Interviewer: What surface does this minibinder cover?

Designer: A patch of helices, strands and loops on a bacterial nuclear transport factor 2 family protein. Every structure and every effect on binding here is a computational judgment, with nothing measured.

Interviewer: The target sequence is: MKYLFLVSVMTFWFTANSQNPDKAEEKTAVENALRDYIEGWYKGDTLRMDRSLHDDLVKRIPIQDSTDLGIKMIMVPKSRMVELTGKGGGESPDAEYQIFVDDIKKDIATARVLSLEYLDYLHLVKTNEGWQIVNILFRSR

The 66-residue starting binder is: SDPLEEFVEENYPDAGLRFMILVLRDYAREHSDDPDLAEELLSRARAAAEAGEPAAAIEALTQLIP

Folding the sequences together gives this model.
Amino acid sequence: MKYLFLVSVMTFWFTANSQNPDKAEEKTAVENALRDYIEGWYKGDTLRMDRSLHDDLVKRIPIQDSTDLGIKMIMVPKSRMVELTGKGGGESPDAEYQIFVDDIKKDIATARVLSLEYLDYLHLVKTNEGWQIVNILFRSR
Amino acid sequence: SDPLEEFVEENYPDAGLRFMILVLRDYAREHSDDPDLAEELLSRARAAAEAGEPAAAIEALTQLIP
Repeated sequence: MKYLFLVSVMTFWFTANSQNPDKAEEKTAVENALRDYIEGWYKGDTLRMDRSLHDDLVKRIPIQDSTDLGIKMIMVPKSRMVELTGKGGGESPDAEYQIFVDDIKKDIATARVLSLEYLDYLHLVKTNEGWQIVNILFRSR
Repeated sequence: SDPLEEFVEENYPDAGLRFMILVLRDYAREHSDDPDLAEELLSRARAAAEAGEPAAAIEALTQLIP
């Protein structure tokens, strides 16, 4: 009787204490994708930039029309982001930035990356290659 | 290659300004319905960039966006 009770308590305690490791691991994985993106840019690291971006990534840049008739939208694909990164990128390897993972639901996430020069609002998807950025709404500060 | 790109890459240390100029130039080239106007505004943007007036370069390039 004493040994059966101890086994049950240890089993319950072990399973109870392992709750939600997936949420912390997923948040870290999303943060690592965001670090690959912003540090890839600032360090000119095309491998980090490339792996952080989904092949269907579109970066959207709203531009105020000089006539005040509305906002024009520039769309930058993944291939151009990787190319510009390879030409030197942000050339500020020690630039400071902040990452906010605002929500994760199954295989999608929403986040922000804020630096002195840039504001990025981002959407990510989880693929078989990891978390990748699929959508960016960007502006200069 | 492109004279505006070469100038900006060699002479503009501000990566944010280089990024905006080059992205606007690329978009304008890919989406311009008026190649004579595009050539004129690209030339104007280059002249503004060479004069150290990046805001004027960006404004000229923005006129090419439909």

What comes of changing the binder's glutamate 9 to glutamine, valine 23 to tryptophan and leucine 24 to isoleucine?

Designer: It ranks worse than the start, which remains the incumbent, our best design so far. Helix 1 loses a charge and helix 2 gains bulk, but neither design is placed reliably enough for contacts to explain why.

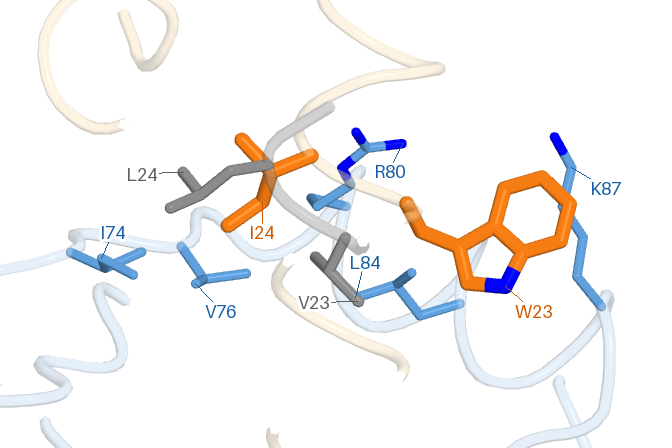
Valine 23 to tryptophan and leucine 24 to isoleucine near target Ile74 and Val76, with the old binder overlaid on the new pose, old side chains gray, new ones orange and target residues blue. Each close-up shows one of several predicted models, with close polar atoms joined by dashes; some don't hold up in repeat predictions, and the text doesn't count them.

Interviewer: How about phenylalanine 19 to valine with leucine 22 to phenylalanine?

Designer: Predicted binding is weaker. The pair moves an aromatic ring one turn along helix 2, though what it faces is uncertain.

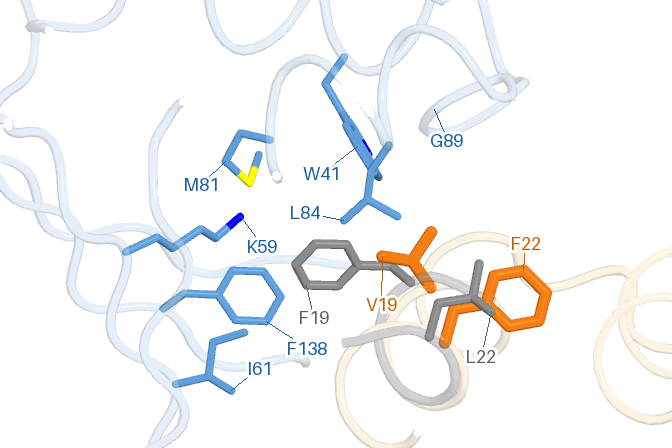
Phenylalanine 19 to valine and leucine 22 to phenylalanine, near target Trp41 and Leu84.

Interviewer: And leucine 22 to phenylalanine with threonine 62 to isoleucine?

Designer: That ranks about level, so the start stays. Both mutations add nonpolar bulk, yet the binder's placement remains unsettled.

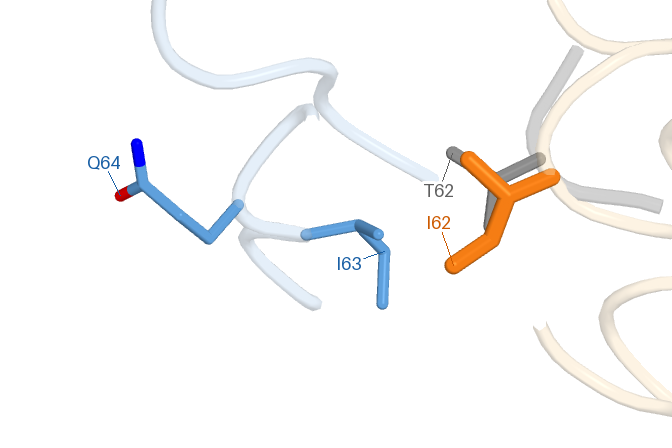
Threonine 62 to isoleucine, near target Ile63 and Gln64.

Interviewer: What about phenylalanine 19 to isoleucine, leucine 24 to methionine and tyrosine 27 to methionine?

Designer: The calculation disfavors them. Helix 2 gives up two aromatic rings, but there are no trustworthy contacts to compare.

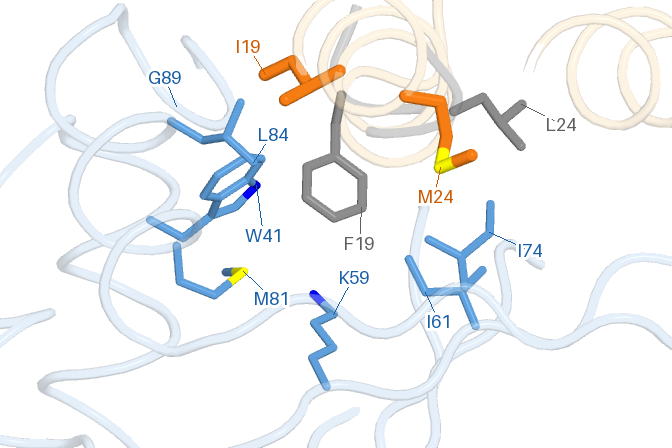
Phenylalanine 19 to isoleucine and leucine 24 to methionine, near target Trp41 and Ile74.

Interviewer: Glutamate 9 to serine, arginine 18 to alanine and leucine 22 to arginine?

Designer: This step comes out behind in the prediction. It removes an acid and shifts a positive charge along helix 2, with the docking still unresolved.

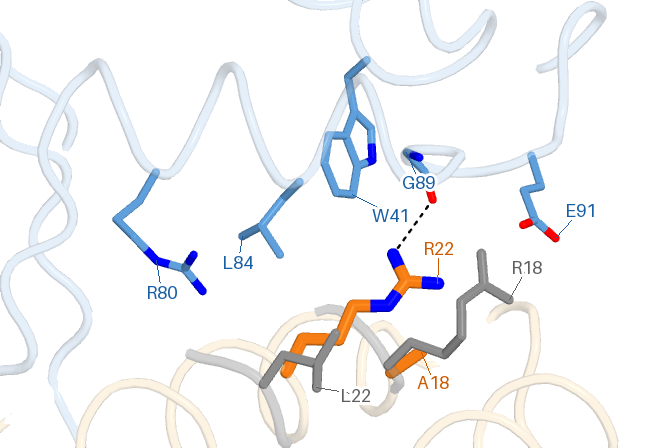
Leucine 22 to arginine and arginine 18 to alanine, near target Arg80 and Glu91.

Interviewer: What happens with arginine 18 to leucine, phenylalanine 19 to leucine and leucine 22 to aspartate?

Designer: They are predicted to be harmful, and the start is kept. Aspartate is a poor helix former, which may contribute, but no dependable pose shows the cause.

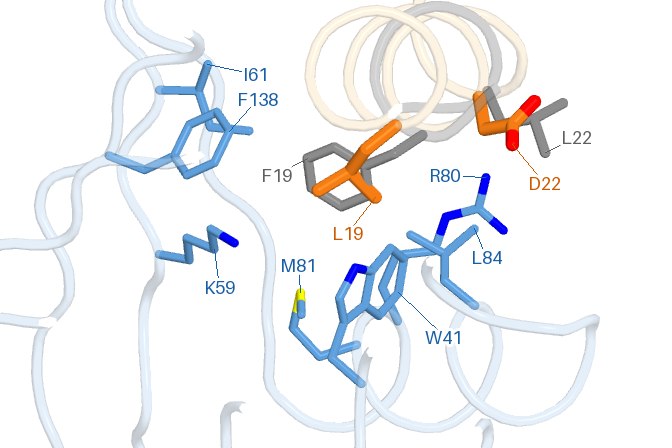
Phenylalanine 19 to leucine and leucine 22 to aspartate, near target Trp41 and Arg80.

Interviewer: And glutamate 40 to lysine, leucine 61 to phenylalanine and glutamine 63 to glutamate?

Designer: Predicted binding is far stronger, and this becomes the incumbent. The binder now has a definite placement, yet neither Lys40 on its helix 3 nor Phe61 and Glu63 on helix 4 consistently touch the target. They may act through the binder's fold or charge distribution, and none can be credited alone.

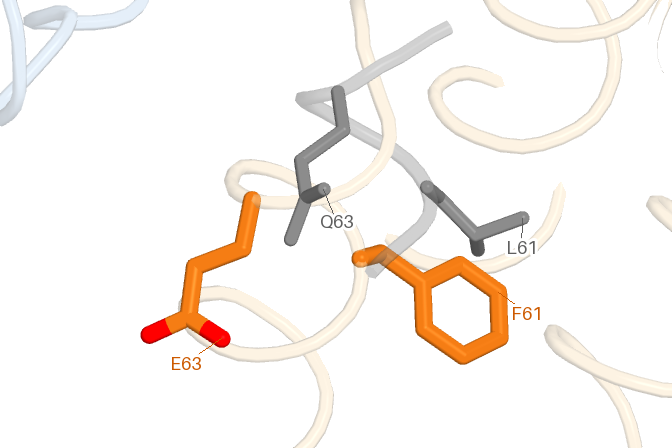
Glutamine 63 to glutamate and leucine 61 to phenylalanine, with no target residue close enough to draw.

Interviewer: From there, what do alanine 15 to valine and arginine 18 to alanine do?

Designer: They rank far worse. In the incumbent, binder Ala15 rests against target Gly90 and Glu91, while binder Arg18 forms a salt bridge with that glutamate. The mutant has no reliable placement. Branched valine may crowd the target loop, and alanine cannot replace the charge pair.

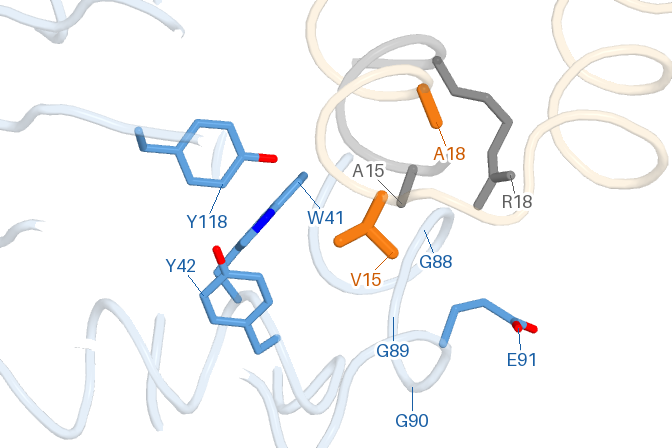
Alanine 15 to valine and arginine 18 to alanine, near target Gly90 and Glu91.

Interviewer: How do alanine 38 to aspartate and threonine 62 to isoleucine fare?

Designer: They come out ahead in the prediction, and both are carried forward. Binder Thr62 touches target Ile63, whereas Ile62 also reaches target Asp65. Isoleucine plausibly suits its nonpolar neighbor better than threonine does. Binder Tyr27 also gains contact with target Met73. Position 38 has no lasting target contact either way, but could contribute indirectly.

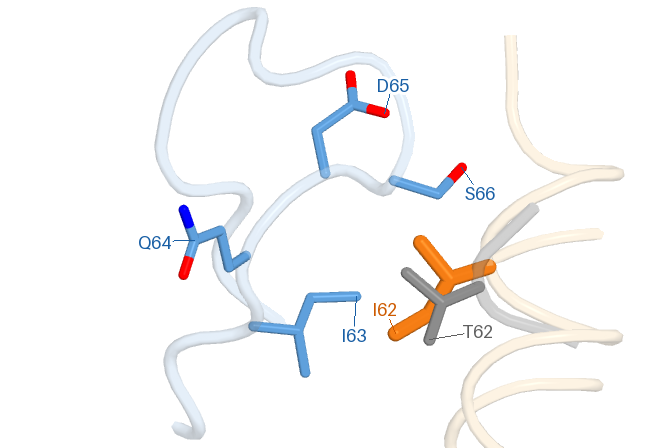
Threonine 62 to isoleucine, near target Ile63 and Asp65.

Interviewer: What about alanine 15 to glutamate, tyrosine 27 to tryptophan and isoleucine 65 to tyrosine?

Designer: The calculation strongly disfavors them. The incumbent sets Ala15 against target Gly90, Tyr27 along target Lys72, Met73 and Ile74, and Ile65 against target Lys72. With all three enlarged, the pose becomes uncertain. Crowding is plausible, as is repulsion between the new glutamate and target Glu91.

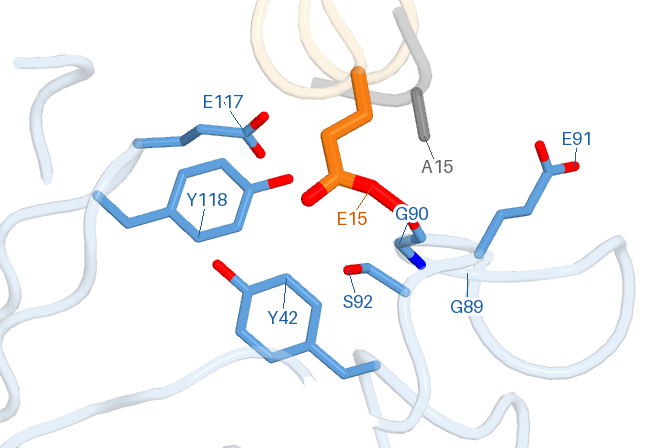
Alanine 15 to glutamate, near target Gly90, Glu91 and Glu117.

Interviewer: Arginine 18 to histidine, tyrosine 27 to serine and glutamate 63 to threonine?

Designer: Predicted binding is much weaker. Binder position 18 loses its salt bridge to target Glu91 and only grazes Gly88. Of the tyrosine's three target partners, little Ser27 keeps just Ile74. Binder Thr63 brushes target Asp65 and Lys72, where the glutamate has no regular contact. New backbone hydrogen bonds elsewhere apparently cannot offset the lost charge pair and packing.

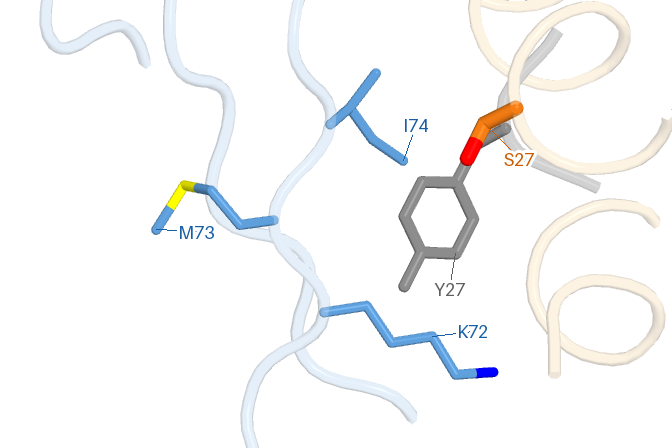
Tyrosine 27 to serine, near target Lys72, Met73 and Ile74.

Interviewer: And phenylalanine 19 to methionine, leucine 42 to glutamate and glutamate 63 to alanine?

Designer: That step ranks worse. Binder Phe19 nestles among target Trp41, Lys59, Ile61, Met81, Leu84 and Phe138, while methionine retains only Trp41 and Phe138. A broad, rigid ring probably fills this mostly nonpolar pocket better. Binder positions 42 and 63 stay off the interface, although a charge replacing Leu42 might disturb the fold.

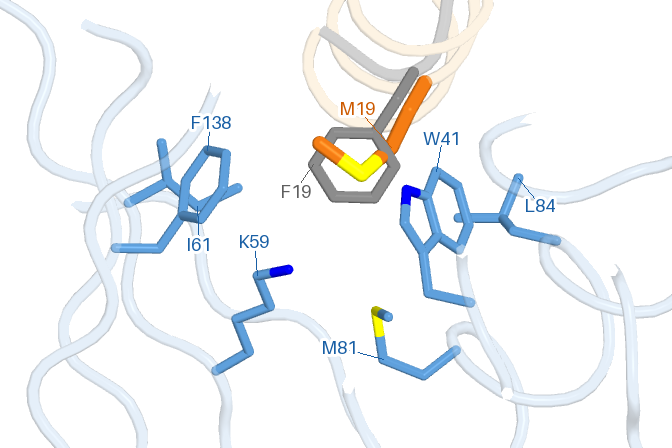
Phenylalanine 19 to methionine, near target Trp41, Met81 and Phe138.

Interviewer: What follows from arginine 18 to glutamine, phenylalanine 19 to valine and tyrosine 27 to tryptophan?

Designer: The design falls far behind in the prediction and loses its clear placement. Glutamine lacks the charge to pair with target Glu91, valine likely underfills the pocket, and tryptophan may fit poorly along the target strand. Their shares cannot be separated.

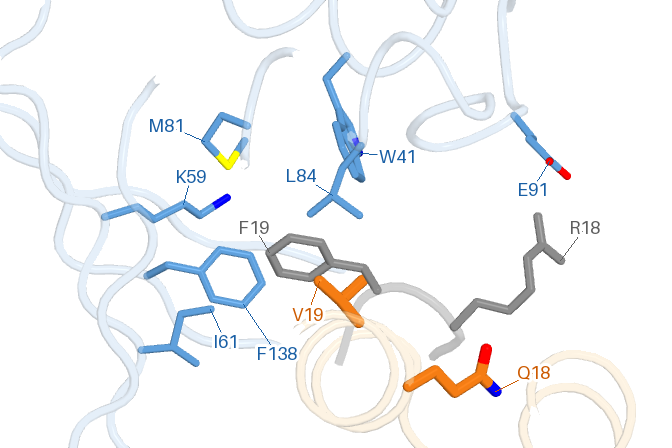
Phenylalanine 19 to valine and arginine 18 to glutamine, near target Trp41 and Glu91.

Interviewer: How about glutamate 5 to aspartate, arginine 25 to proline and aspartate 26 to asparagine?

Designer: They are predicted to be very harmful. The incumbent's Glu5 and Asp26 form salt bridges with target Lys87 and Arg80 respectively, while its Arg25 sits near that same positive Arg80. The mutant cannot be placed with confidence. Proline removes the like charge but probably disrupts helix 2, asparagine is neutral, and the shorter acid may not reach its partner.

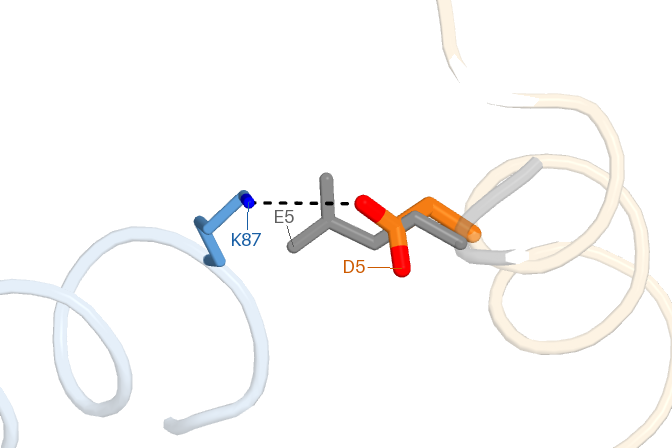
Glutamate 5 to aspartate, near target Lys87.

Interviewer: Leucine 22 to tyrosine, isoleucine 62 to leucine and glutamate 63 to glutamine?

Designer: Predicted binding weakens. Binder Leu22 only skims target Arg80 and Leu84, and tyrosine settles against the latter. But binder Leu62 keeps only target Ile63, losing Asp65, and binder Phe19 loses target Phe138. Position 63 still has no regular partner. The larger residue at 22 may shift the pocket ring, though that is not isolated here.

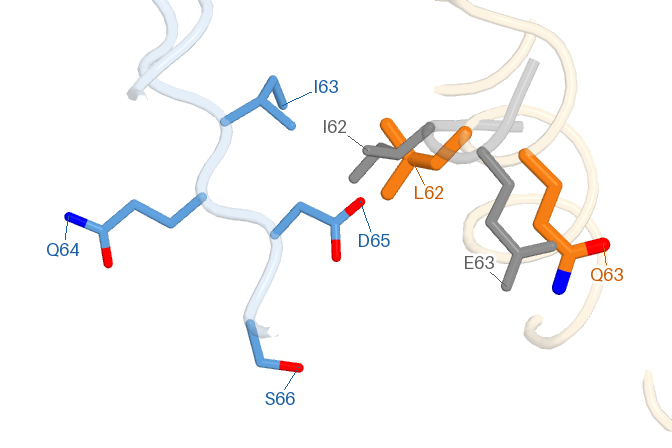
Isoleucine 62 to leucine and glutamate 63 to glutamine, near target Ile63 and Asp65.

Interviewer: And tyrosine 12 to phenylalanine, arginine 25 to isoleucine and alanine 28 to asparagine?

Designer: The calculation favors them, and all three are kept. None of the new side chains steadily touches the target, but replacing Arg25 removes a positive charge beside target Arg80. Binder Glu5 gains a salt bridge to that arginine, and binder Glu9 leaves the like-charged target Glu91 to pair with Lys87. Binder Ala15 trades contact with target Gly90 for a backbone hydrogen bond to Glu91. Better charge matching is a reasonable inference, though any of the three mutations could contribute.

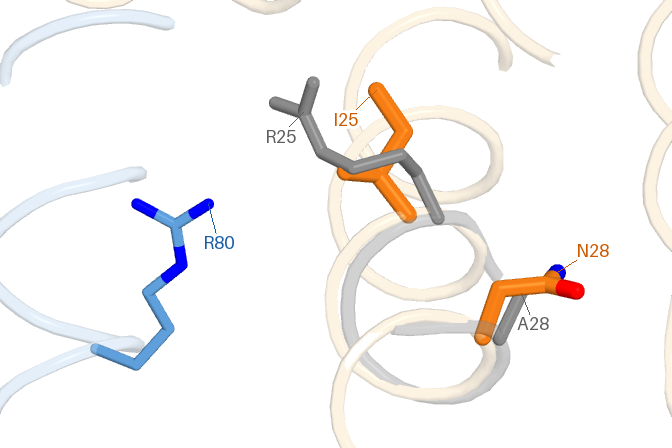
Arginine 25 to isoleucine and alanine 28 to asparagine, near target Arg80.

Interviewer: Which design is best overall?

Designer: This incumbent, which ranks far better than the start and has a confidently predicted interface. It carries Phe12, Ile25, Asn28, Asp38, Lys40, Phe61, Ile62 and Glu63.

Its sequence is: SDPLEEFVEENFPDAGLRFMILVLIDYNREHSDDPDLDEKLLSRARAAAEAGEPAAAIEAFIELIP

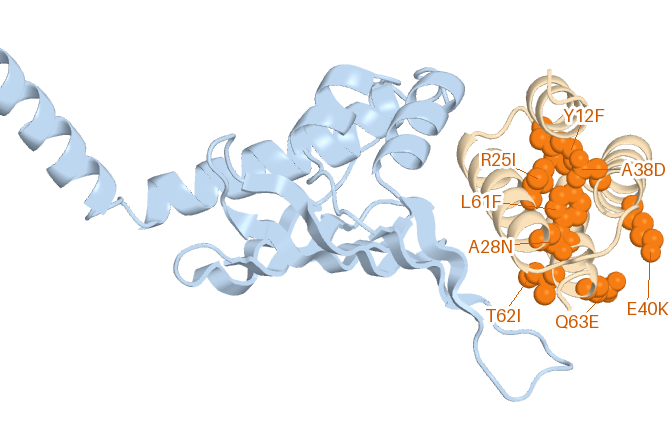
The final complex, with the target pale blue, the binder pale orange and side chains that differ from the start as orange spheres.

Interviewer: So what does this target want from a binder?

Designer: The predictions favor an interface built on binder helix 2, with phenylalanine at 19 in the pocket around target Trp41 and Phe138, and tyrosine at 27 along target Lys72 to Ile74. Nonpolar binder residues at 20, 22, 23 and 24 cover target Ile61, Ile74, Val76 and Leu84, while isoleucines at binder 62 and 65 extend the contact.

Around that core, they favor a small binder residue at 15, acids at 5, 9 and 26 facing target Arg80 and Lys87, and a neutral residue at binder 25. Binder Arg18 seems worth keeping, since every variant replacing it ranks worse, although its salt bridge is not among the final contacts.

They disfavor combinations that replace either interface ring, enlarge position 15 or put proline in helix 2. Because the mutations come in groups, each single-position preference remains an inference.